Biochemist: The target is holo-[acyl-carrier-protein] synthase: MAGFDGQFSVGIDIEDIGRFKKLNLKEDKVFLNKVFTKKELKYSFSKKNFGQHLAVRYVAKEAVVKALGNKKIAYNKIEIVNDKSGRPGAVIANKRFKDINIKISLSHCSDKAVAMALLI

The starting nanobody, numbered sequentially along its chain, is: QVQLQESGGGLVQPGGSLRLSCTASESLSNFLNVGWYRQISGKERELVARIFFEENATDYSDSVKGRFTITRDNTKNTVYLQMNSLKRGDTAVYYCNAVIDTTDPVEEIWGQGTQVTVSS

Structural biologist: All structures and effects on binding here are computed predictions, not measurements.

Biochemist: The first candidate changes the binder's L to Q at position 32, A to S at 57 and D to M at 104. What happens?

Structural biologist: L32 rests against the target's K42, F45 and S46, A57 meets its K48, and D104 pairs with its K29. The substitutions are expected to reduce affinity sharply. No reliable bound arrangement emerges, so contacts cannot explain the loss.

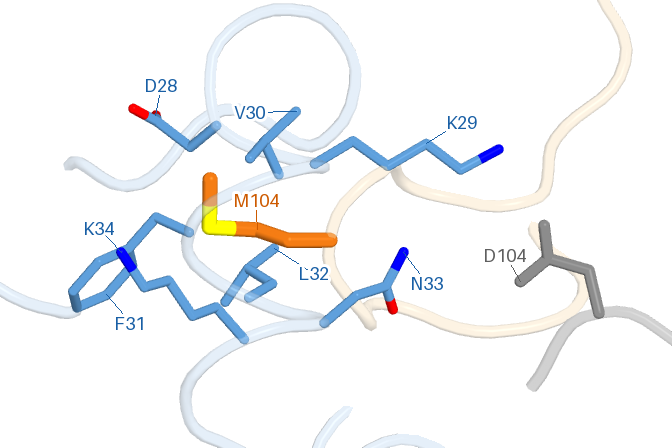
D to M at position 104, overlaid on the incumbent's pose near target K29 and N33, with the old side chain gray, the new orange and the target blue. The close-ups each come from a single predicted structure, whose polar contacts are dashed; the discussion ignores those that don't recur across predictions.

Biochemist: What about D to E at position 101, D to Y at 104 and E to Q at 108?

Structural biologist: In CDR3, D101 and D104 form salt bridges with target K42 and K29, while E108 touches target L25. This set is predicted to destabilize the complex greatly. Its placement is uncertain, but removing acids beside a lysine-rich surface may hurt.

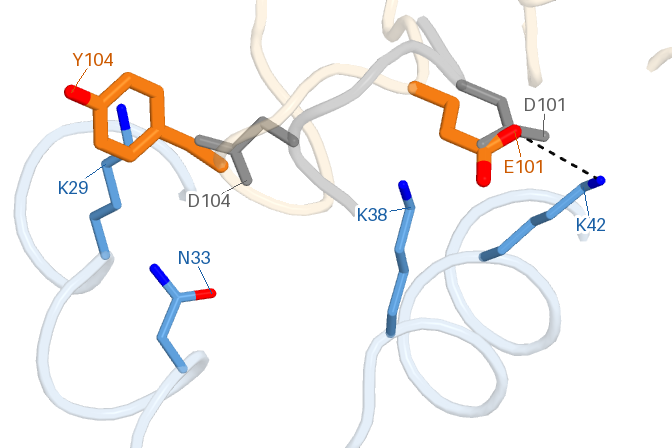
D to E at position 101 and D to Y at 104, with target K29, K38 and K42.

Biochemist: And L to V at position 32, A to T at 57 and D to W at 101?

Structural biologist: L32 and D101 share target K42, and A57 touches target K48. Expected affinity falls steeply, with no dependable pose. Tryptophan cannot replace a salt bridge, which may contribute.

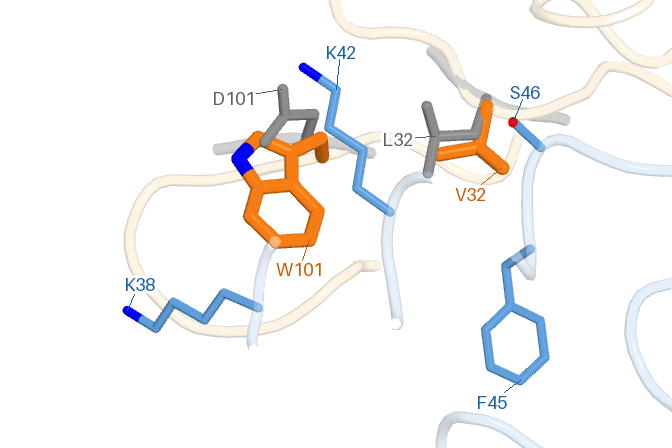
L to V at position 32 and D to W at 101, beside target K42 and F45.

Biochemist: Next is L to W at position 32, T to V at 58 and D to E at 104.

Structural biologist: L32 lies against the target helix carrying F45, T58 has a backbone hydrogen bond to target K48, and D104 reaches target K29. Strong destabilization is predicted. The geometry is unresolved, though tryptophan might crowd the helix.

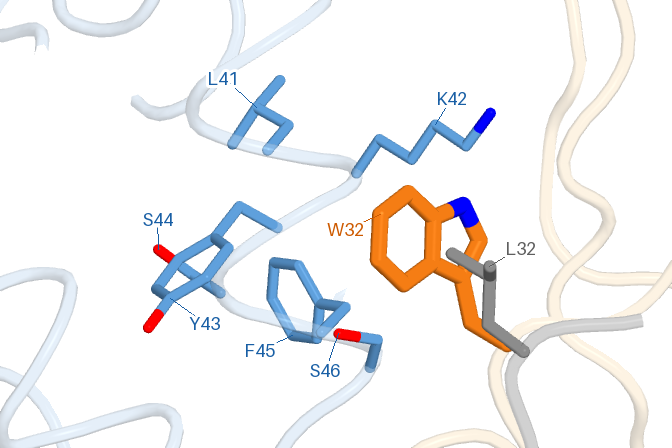
L to W at position 32, overlaid on the incumbent's pose near target K42, F45 and S46.

Biochemist: How do V to I at position 99, D to F at 104 and E to V at 108 fare?

Structural biologist: V99 and E108 both contact target L25, and D104 pairs with target K29. The combination is expected to reduce affinity. Without a trustworthy pose, lost charge attraction is only a possible cause.

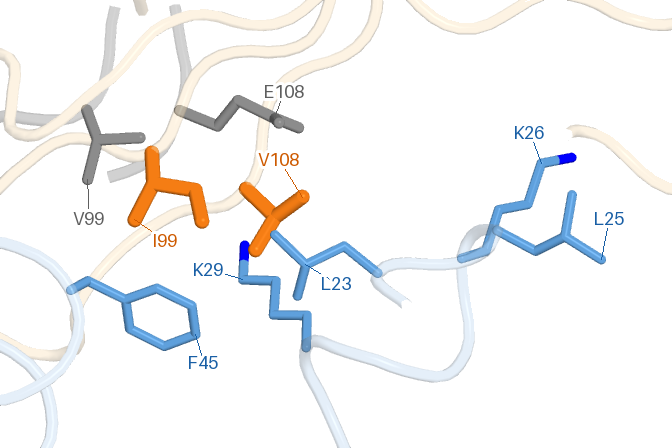
V to I at position 99 and E to V at 108, around target L25 and K26.

Biochemist: Take F to L at position 52, D to S at 101 and P to R at 105.

Structural biologist: F52 sits against target K47, K48 and F50, D101 against its K42, and P105 against its K38 and L41. The complex is predicted to be destabilized, and the new contacts are unclear. Trading an acid for a base near lysines is plausibly unfavorable.

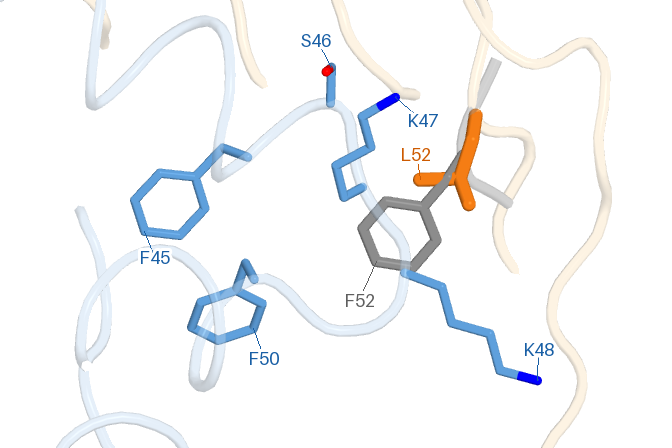
F to L at position 52, with target K47, K48 and F50.

Biochemist: What of L to E at position 32, N to V at 33 and D to R at 101?

Structural biologist: N33 hydrogen-bonds to the backbone of target F45, while L32 and D101 meet target K42. A large reduction in affinity is expected. No clear docking emerges, but arginine could repel that lysine.

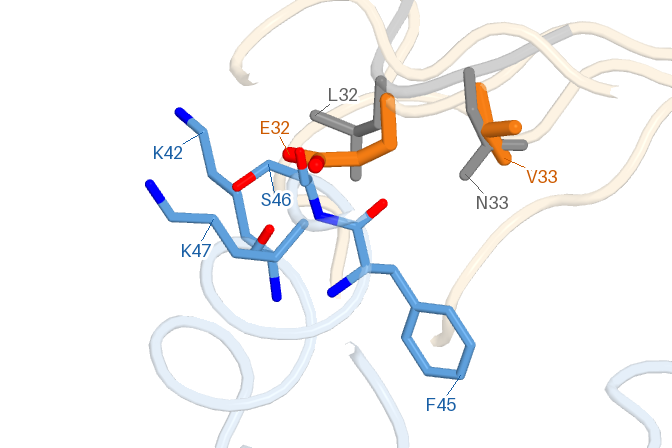
L to E at position 32 and N to V at 33, overlaid on the incumbent's pose by target K42 and F45.

Biochemist: Then L to F at position 32, T to A at 103 and P to M at 105?

Structural biologist: All face one target helix: L32 near its F45, T103 grazing its K38, and P105 on its K38 and L41. These substitutions are predicted to destabilize the complex severely, leaving no reliable contacts to show why.

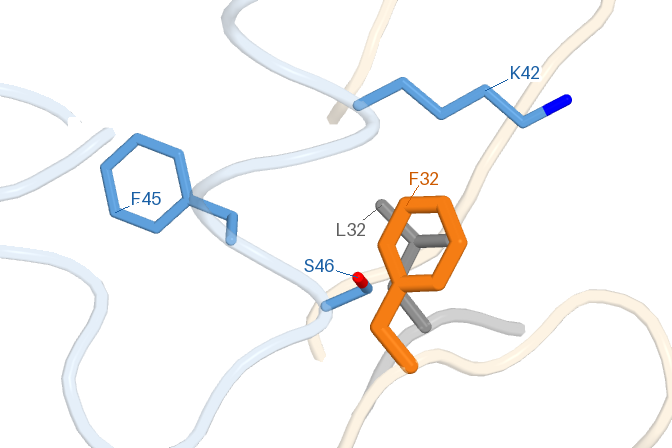
L to F at position 32, beside target K42, F45 and S46.

Biochemist: Consider D to I at position 59, D to Q at 101 and V to M at 106.

Structural biologist: The aspartates contact target K48 and K42, and V106 nestles against target L25 and L41. Affinity is expected to drop substantially. The pose is doubtful, though neutralizing both acids may weaken attraction.

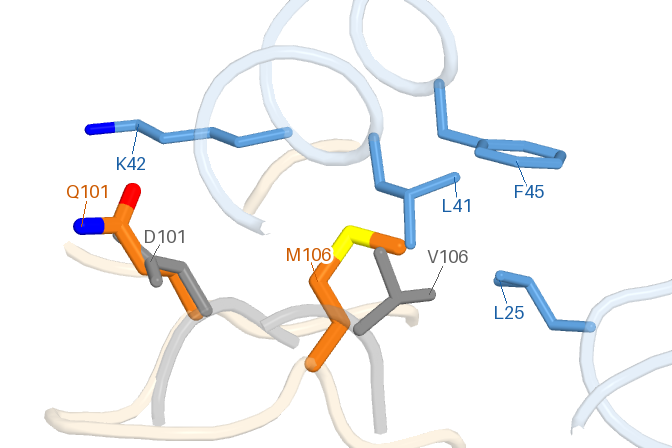
V to M at position 106 and D to Q at 101, with target L25, L41 and K42.

Biochemist: What follows from E to W at position 55, D to L at 101 and P to Y at 105?

Structural biologist: E55 touches target K47 and hydrogen-bonds to its K48 backbone, D101 pairs with its K42, and P105 meets its K38 and L41. Major destabilization is predicted, so the starting design remains the incumbent. There is no credible pose, but bulky hydrophobic groups may be poor replacements for these acids.

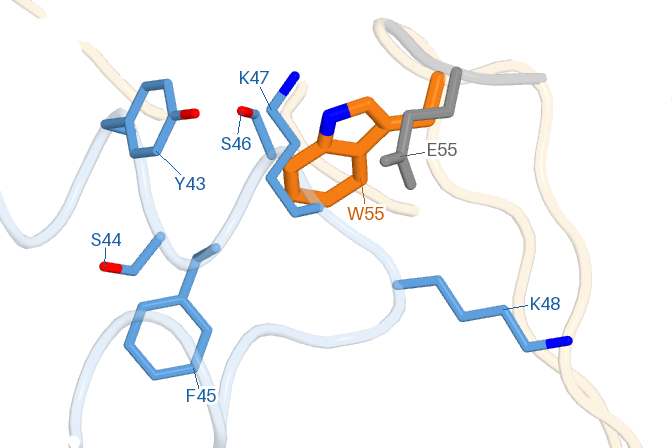
E to W at position 55, overlaid on the incumbent's pose near target K47 and K48.

Biochemist: How about D to E at position 101, T to E at 103 and P to E at 105?

Structural biologist: D101 pairs with target K42, T103 brushes its K38, and P105 leans on its K38 and L41. This candidate is expected to enhance affinity greatly and becomes the incumbent. E101 forms salt bridges with both K38 and K42, E103 makes a backbone hydrogen bond to K38, and E105 takes over target K29 from binder D104. Binder V106 gains contact with K42, although target S46 loses its packing with binder L32 and its hydrogen bond with binder E54. Better charge matching probably helps, but no single substitution can be credited.

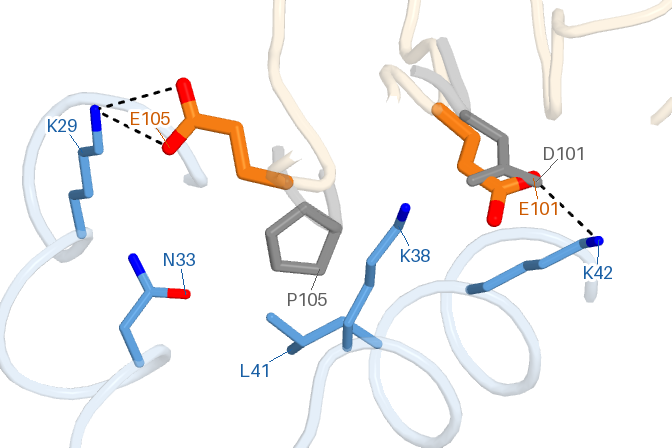
D to E at position 101 and P to E at 105, with target K29, K38 and K42.

Biochemist: Now N to R at position 33, T to V at 102 and V to I at 106?

Structural biologist: N33 bonds to the target's F45 backbone, T102 has a backbone hydrogen bond to its K38, and V106 contacts its L25, L41 and K42. Reduced affinity is expected. I106 keeps those partners, but R33 only skims the target and V102 has no lasting contact. K38 switches its salt bridge from binder E101 to E105. The hydrogen bonds lost at 33 and 102 may matter, even though binder E54 regains its own.

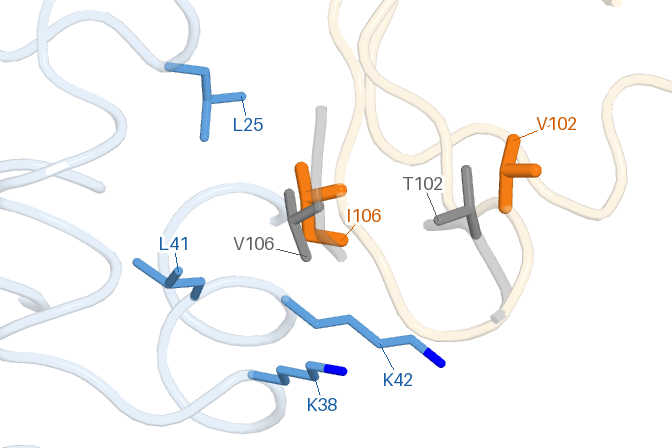
V to I at position 106 and T to V at 102, near target L25, K38 and L41.

Biochemist: And L to V at position 32, T to I at 58 and E to R at 105?

Structural biologist: L32 touches target K42 and F45, T58 bonds to its K48, and E105 pairs with its K29. The prediction is a heavily destabilized complex. V32 contacts target F45 and S46, I58 hardly reaches K48, and R105 merely grazes target K38. Losing the salt bridge and placing a positive charge among lysines likely contribute.

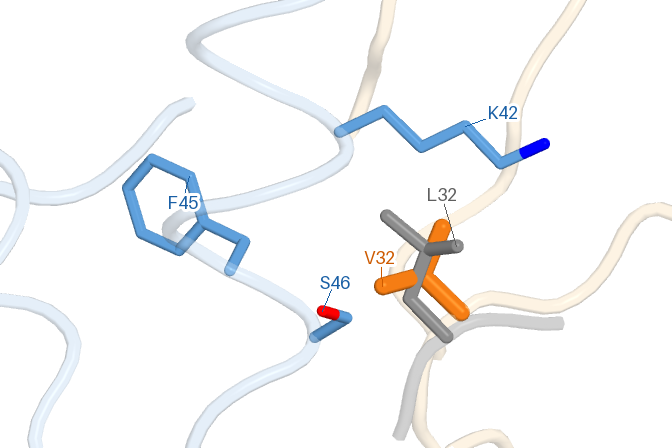
L to V at position 32, with target K42, F45 and S46.

Biochemist: What do F to G at position 52, E to Y at 55 and D to S at 59 do?

Structural biologist: The original CDR2 residues together hold the target loop at K47 and K48. Replacing them is expected to reduce affinity drastically. No convincing pose remains, perhaps partly because glycine removes the aromatic packing surface.

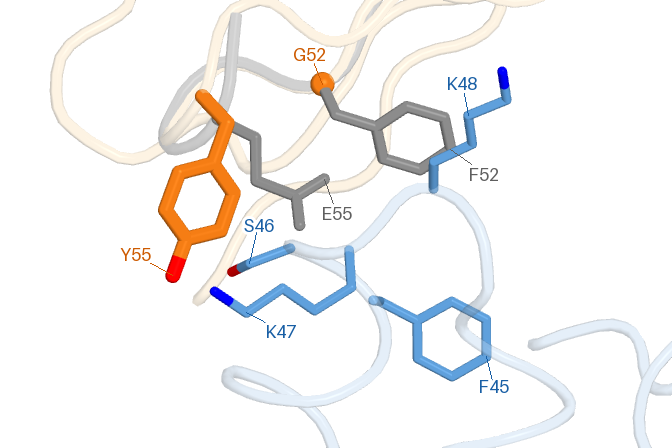
E to Y at position 55 and F to G at 52, overlaid on the incumbent's pose by target K47 and K48.

Biochemist: Next is N to I at position 33, F to W at 52 and E to D at 101.

Structural biologist: N33 bonds to the target's F45 backbone, F52 lies against its K47 and K48, and E101 bridges its K38 and K42. This set is predicted to stabilize the complex and is carried forward. I33 has little contact with F45, but W52 hydrogen-bonds to the F45 and K47 backbone and packs along target S46 through K48. D101 retains the salt bridges, and binder E54 bonds to S46 again. Tryptophan's larger ring and NH donor may compensate for losing asparagine, though its effect is not isolated.

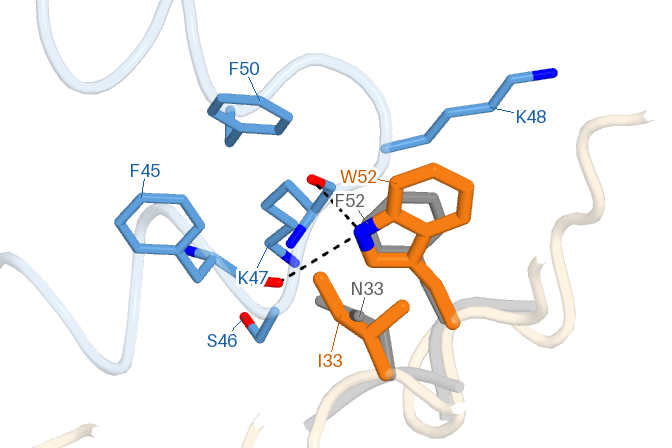
F to W at position 52 and N to I at 33, with target F45 through K48.

Biochemist: What about W to Y at position 52, D to P at 59 and D to T at 101?

Structural biologist: W52 spans target F45 through K48, D59 just brushes K48, and D101 pairs with target K38 and K42. Affinity is expected to fall markedly, so the incumbent stays. The pose is unreliable, but losing the indole and the acid at 101 could weaken separate anchors.

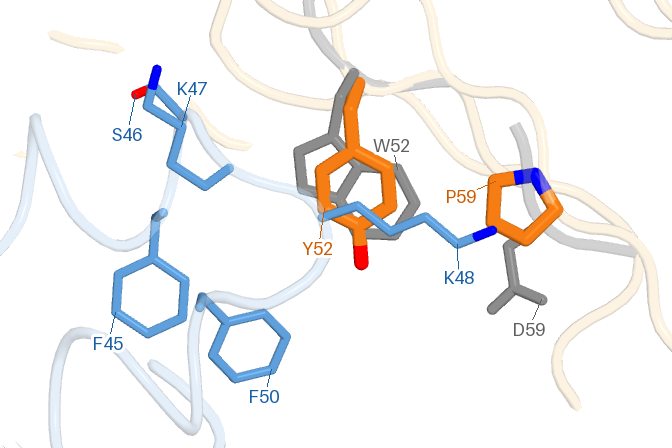
W to Y at position 52 and D to P at 59, overlaid on the incumbent's pose near target F45, K47 and K48.

Biochemist: Which design is best overall, and what does this target want?

Structural biologist: The fifteenth candidate, which is expected to enhance affinity greatly over the start, with a moderately confident interface. It carries N to I at position 33, F to W at 52, T to E at 103 and P to E at 105, with 101 back to D: QVQLQESGGGLVQPGGSLRLSCTASESLSNFLIVGWYRQISGKERELVARIWFEENATDYSDSVKGRFTITRDNTKNTVYLQMNSLKRGDTAVYYCNAVIDTEDEVEEIWGQGTQVTVSS

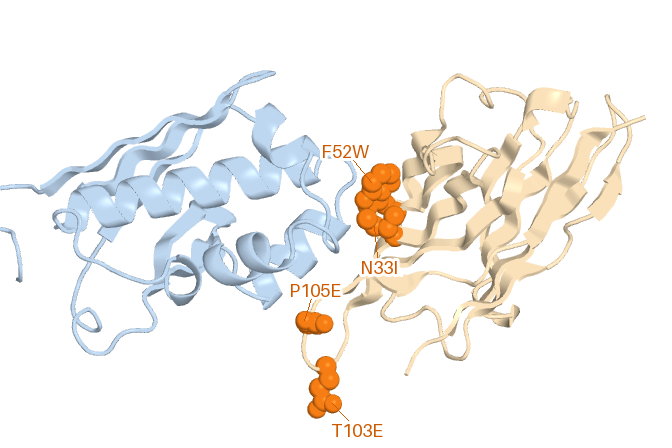
The final complex, with the target pale blue, the binder pale orange and side chains differing from the start as orange spheres.

Structural biologist: The predictions favor an acidic CDR3, with D or E at 101 facing target K38 and K42, E at 103 nearby, and E at 105 facing target K29. They also favor tryptophan at 52 against target F45 through K48, supported by binder E54, E55 and T58. Binder L32, V99 and V106 supply modest-sized hydrophobic side chains against target F45, L25 and L41. Because substitutions come in groups, these individual preferences are inferences. The predictions disfavor combinations that add arginine near the target's lysines, shrink the ring at 52 or strip acids from the interface.